Reading a minibinder's interface with a DUF695 protein, round by round

The starting design is an 83-residue minibinder against a DUF695 domain-containing protein from Sphingomonadaceae.

Target: MTNSNDNSDQPDTPWTFATGEREGIPMLLRVLADPPTEAMQAELPTLVLIQWPFESEDGRMPEEHELAQMVAFEEALVDGMDMGGWGVCVAVLTFGGTREWRCFTPDAERFQEGINEALVGQPVYPLKFAVFDDPAWMALREVQDAIA

Starting design: LSEADRETLARLRERSPEAAKAALKVAEKAGPDDDVEIMHLGVFDPDAAPGVEGLRDSERVASNVAVAIGNRQYYLMIPERRR

The binder's second and third strands, with the loop before them, lie against the target's 111 to 133 stretch, while its loop from F44 to V52 reaches target L49, Q51 and R102. Every structure and binding change here is a computer prediction, not a measurement. Substitutions are always in the binder, and each round builds on, and is compared with, the best design so far.

In round 1, the L55M+I78L variant's predicted affinity decreases. Position 55, in the third helix, keeps target F132 and D134 but trades M138 for L47, and 78 loses a faint touch on target Q112. The contacts offer no clear explanation.

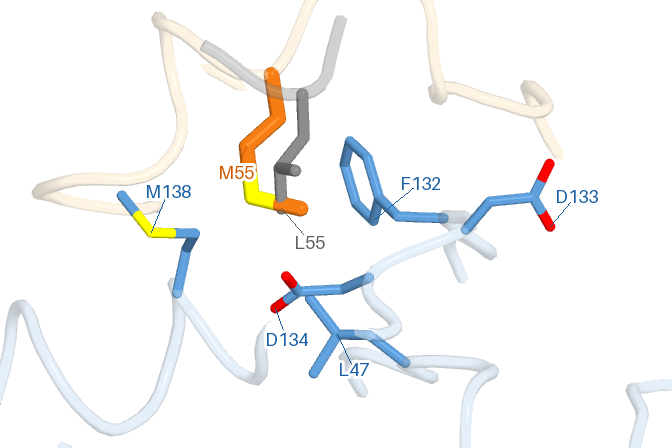
L55M near target L47, F132 and M138, with the old side chain gray, the new one orange and target residues blue. Each close-up shows one of several predicted models, with close polar atoms joined by dashes; the discussion ignores those that don't recur across predictions.

Predicted affinity after R60F+M77F, in round 2, is reduced. F77 adds contact with target V131, but F60 gives up arginine's salt bridge to target D133 and its backbone hydrogen bond to V131. Binder S58 also leaves D133, so this polar anchor's loss is the likely cost.

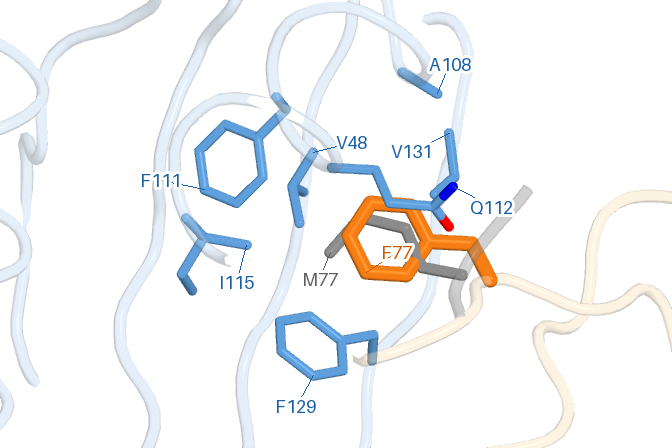
M77F among target F111, Q112, F129 and V131.

With A49S+E59M in round 3, modelled binding improves. Both sit in loops. Serine gains a hydrogen bond to target E100, while methionine packs against target A130 as well as F132, a nonpolar patch that probably suits it better than glutamate. Either could be responsible, and both carry forward.

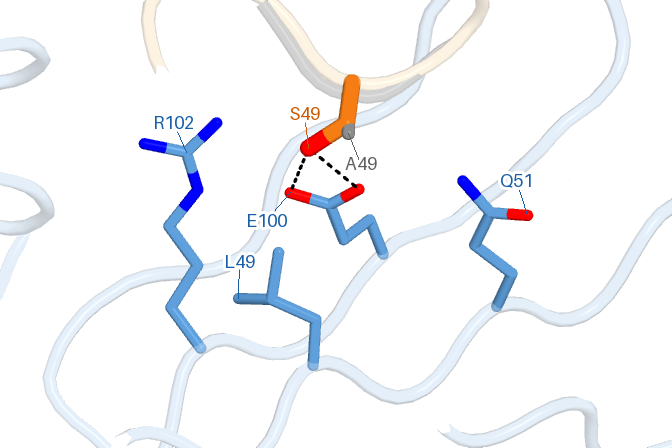
A49S beside target E100 and R102.

Think of round 4, A66I+Y75F, as a predicted downgrade. I66 still only grazes the target. On the third strand, F75 keeps target L119, L127 and F129 but loses V124 and the hydrogen bond to the Y125 backbone, which needs tyrosine's hydroxyl.

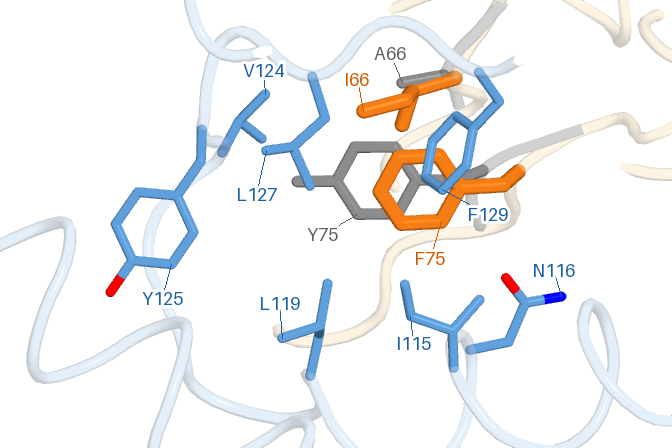
Y75F and A66I near target L119, V124, Y125 and F129.

The modelled complex suggests that round 5, S49R+Y75F, loosens binding greatly. R49 forms a salt bridge with target E100, yet binder F44 loses target K128 and F129, and binder D45 its bond to target Q51. The long arginine may displace its own loop, on top of the missing hydroxyl at 75.

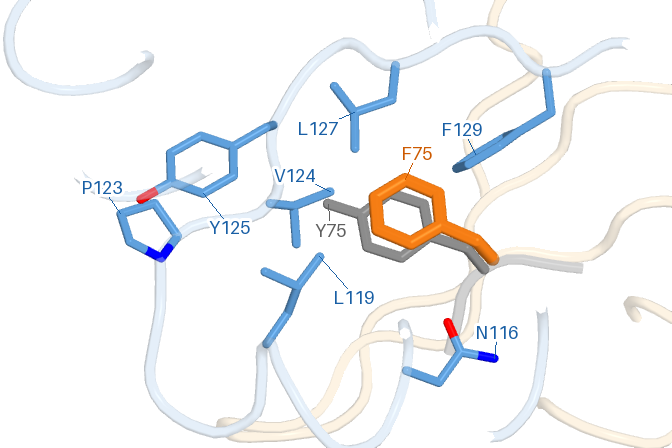
Y75F near target L119, Y125 and L127.

In round 6, the G51D+Y75F variant's computed affinity falls, despite a new salt bridge from binder D51 to target R22. F75 retains all its packing this time but again lacks the bond to target Y125. That loss may matter, as may the loop's loss of a flexible glycine.

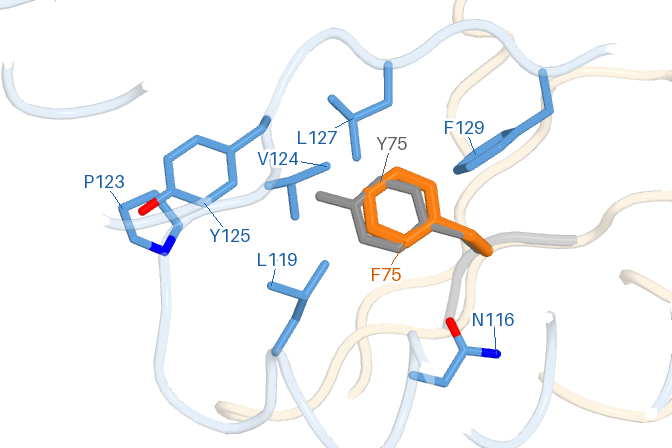
Y75F beside target V124, Y125 and F129.

Expected affinity after F44K+A62I, in round 7, is lower. K44 keeps the same neighbors and adds a salt bridge to target E100, and I62 covers target F129 to V131. However, binder M59 loses target A130 and binder N71 its bond to target G121. A charge may sit poorly where the ring was, or isoleucine may crowd the strand.

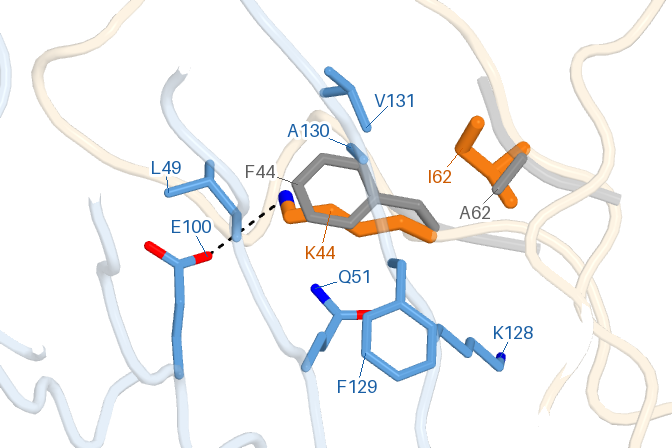
F44K and A62I with target L49, E100, F129 and A130.

Predicted binding deteriorates sharply with G42A+Q73E in round 8. A42 gains packing on target K128, but position 73 loses its hydrogen bonds to the backbone of target L119 and Q122. Glutamine's amide can donate to backbone carbonyls and glutamate's carboxylate cannot, making Q73E the likelier cause.

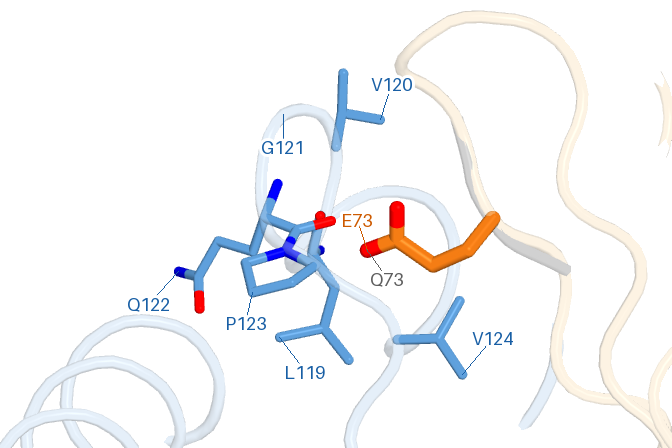
Q73E beside target L119, Q122 and V124.

Round 9, D45L+M77R, counts as a large predicted downgrade. L45 preserves the backbone bond to target Q51. R77, however, gives up methionine's packing on target F111, Q112 and F129, along with the backbone bond to Q112. This largely hydrophobic site seems a poor home for a charge.

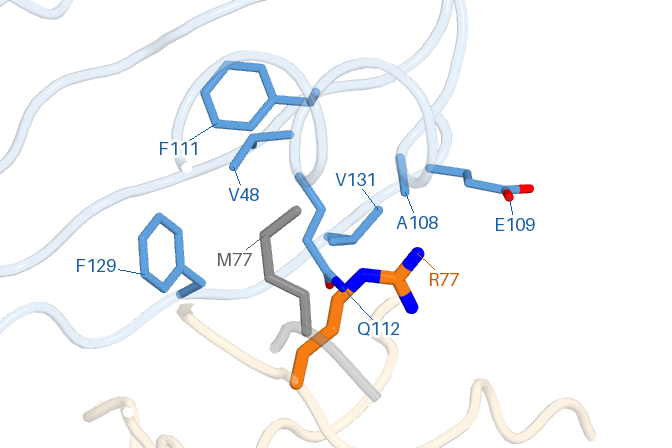
M77R near target F111, Q112 and F129.

The prediction for round 10 is that D45V+M59I loosens binding. V45 also keeps the bond to target Q51, while I59 touches target F132 but no longer A130. Isoleucine, shorter and branched near the backbone, may not span both.

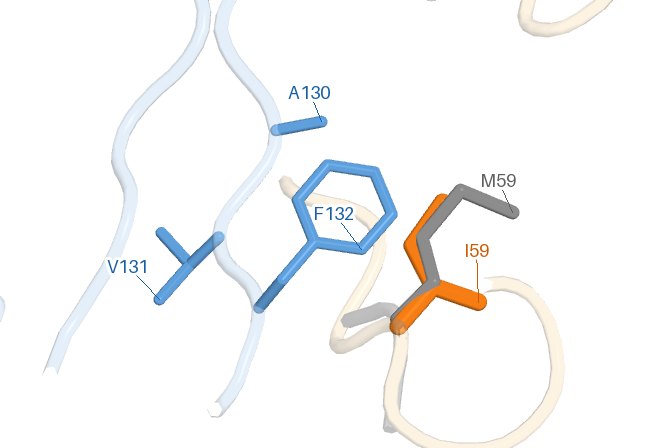
M59I beside target A130 and F132.

In round 11, the S49D+L55E variant's predicted affinity drops. D49 forms a salt bridge with target R102, but faces a like charge in E100, serine's former partner. E55 loses steady contact altogether, as might be expected of a carboxylate beside target F132 and D134.

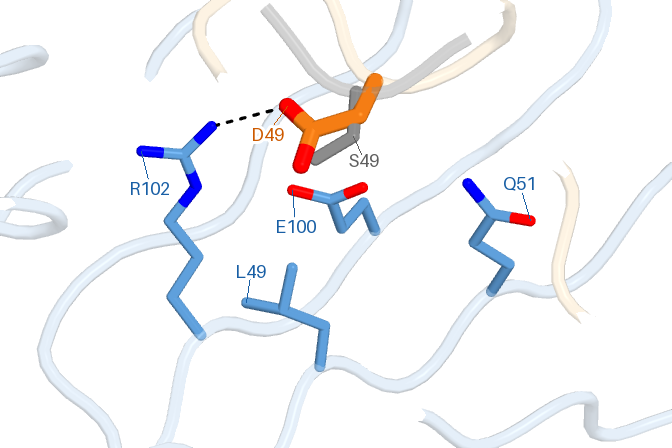
S49D near target E100 and R102.

Computed affinity after V52D+M59E, in round 12, is reduced. D52 gains a backbone hydrogen bond to target E142 but brings two negative charges together. E59, the starting residue restored, loses target A130 and only skims F132. Both changes plausibly hurt.

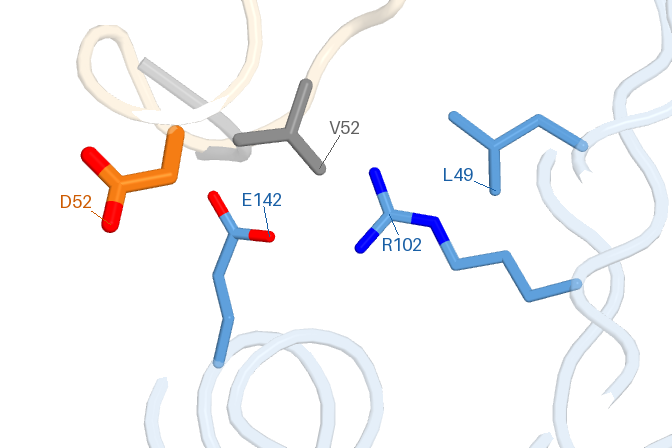
V52D near target L49, R102 and E142.

With F44M+A48I in round 13, modelled binding weakens. M44 keeps the ring's partners and adds target I50, and I48 packs against target Q51 and T98. Binder D45 loses its bond to target Q51, but the contacts otherwise grow and do not readily explain the result.

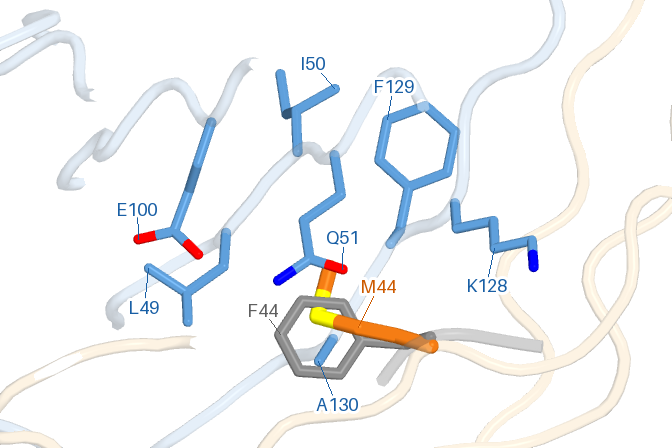
F44M among target L49, I50, Q51 and A130.

Think of N71G+Y75F, round 14, as a step down in expected binding. G71 loses the backbone bond to target G121, perhaps because the loop becomes more mobile. F75 once more lacks the bond to target Y125. Every variant with Y75F fares worse, which points to the hydroxyl, though the substitution is never tested alone.

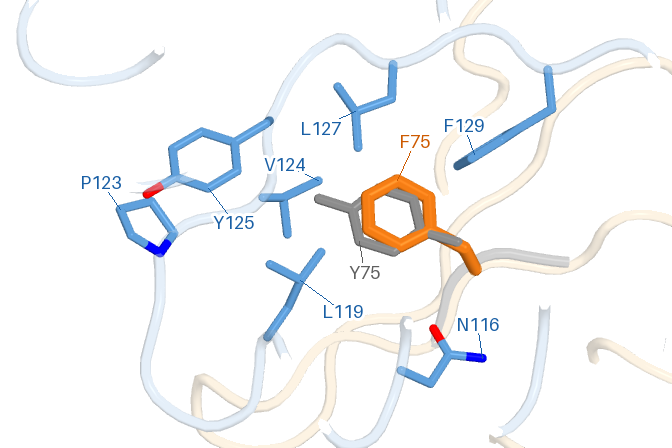
Y75F near target V124, Y125 and L127.

The modelled complex suggests that round 15, F44Y+M59L, leaves binding about the same. Y44 keeps target Q51 and A130, leaves L49, K128 and F129, and picks up F132. L59 reaches both of methionine's partners. These conservative changes seem tolerated together, but are not carried forward.

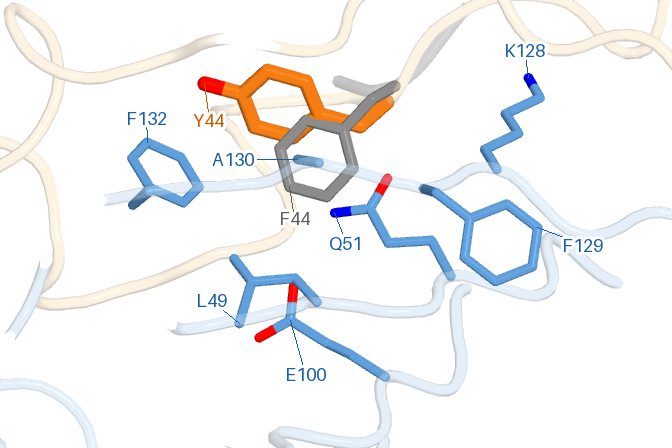
F44Y near target Q51, A130 and F132.

In round 16, the S49V+G51D variant's predicted affinity decreases. V49 cannot hydrogen bond to target E100 and lies against F132 instead, and D51 makes no salt bridge this time. Binder P50 loses target L93 and its backbone bond to R102, suggesting a rearranged loop.

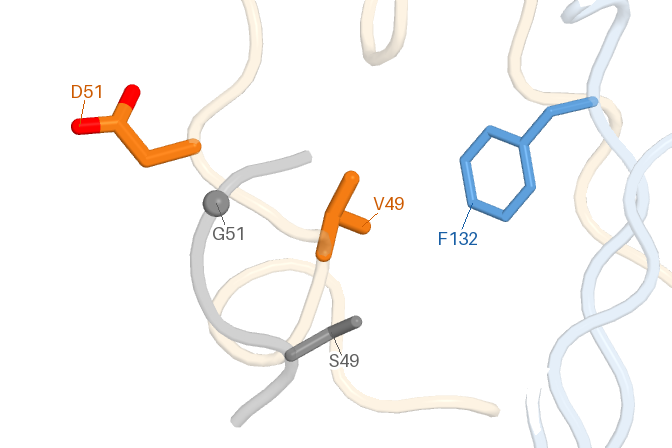
S49V and G51D with target F132, the old binder laid onto the new pose.

Expected affinity after V52Q+Y74L, in round 17, is lower. Q52 and L74 gain packing on target L49 and N116, respectively. Yet binder N71 loses its bond to target G121 and binder Q73 its packing on target L119, so the start of the third strand may be disturbed.

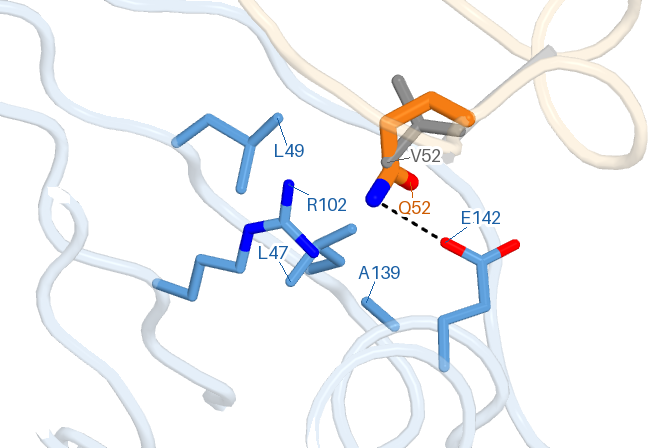
V52Q near target L49, R102 and E142.

With A62V+S63I in round 18, predicted binding improves, and both carry forward. On the second strand, V62 packs against target F129, which alanine only brushed. I63 has no steady target contact, but beta-branched residues favor strands, so it may stiffen this one. The gain comes despite binder F44 losing target K128 and binder M77 trading target F111 for A108, and cannot be assigned to either substitution alone.

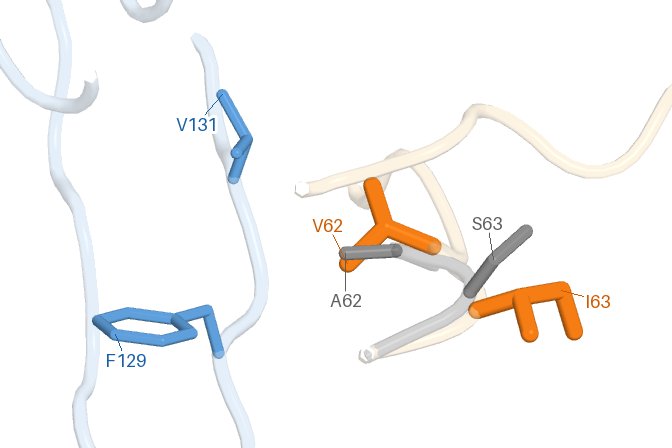
A62V and S63I near target F129 and V131.

Round 19, R60M+M77L, is a predicted downgrade. M60 keeps the backbone bond to target V131 but loses the salt bridge to D133, and the shorter L77 no longer reaches target A108. As in round 2, positions 60 and 77 change together, so their effects cannot be separated.

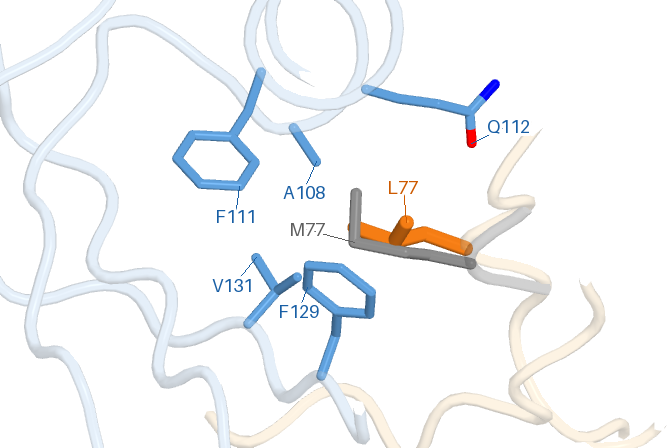
M77L near target A108, Q112 and F129.

The best design overall is that of round 18, carrying A49S+E59M+A62V+S63I. It has a confidently predicted interface and is expected to bind far better than the start.

Final design: LSEADRETLARLRERSPEAAKAALKVAEKAGPDDDVEIMHLGVFDPDASPGVEGLRDSMRVVINVAVAIGNRQYYLMIPERRR

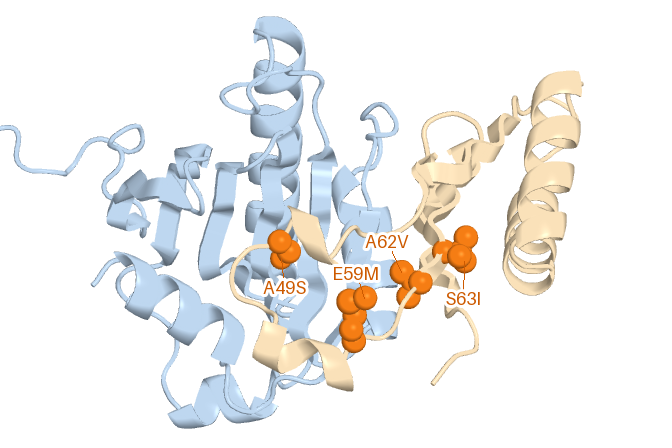
The final complex, target pale blue and binder pale orange, with side chains that differ from the start as orange spheres.

So what does this target want? With the caveat that every round changes two residues, the predictions favor nonpolar cover for target F129 to F132: an aromatic at binder 44, leucine at 55, methionine or leucine at 59, valine at 62 alongside isoleucine at 63, and methionine at 77. Around that they favor well-matched polar groups on the binder: a small hydroxyl at 49 for target E100, arginine at 60 for target D133, and Q73 and Y75 for the target's backbone, with N71 holding the adjoining loop.

The predictions disfavor charges at the packing positions 44, 55, 59 and 77, acids near target E100 or E142, and the removal of hydrogen bond donors at 73 and 75. Bulkier residues in the binder's 48 to 52 stretch also fare poorly, and a new salt bridge is no assurance of better predicted binding when existing contacts are lost along the way.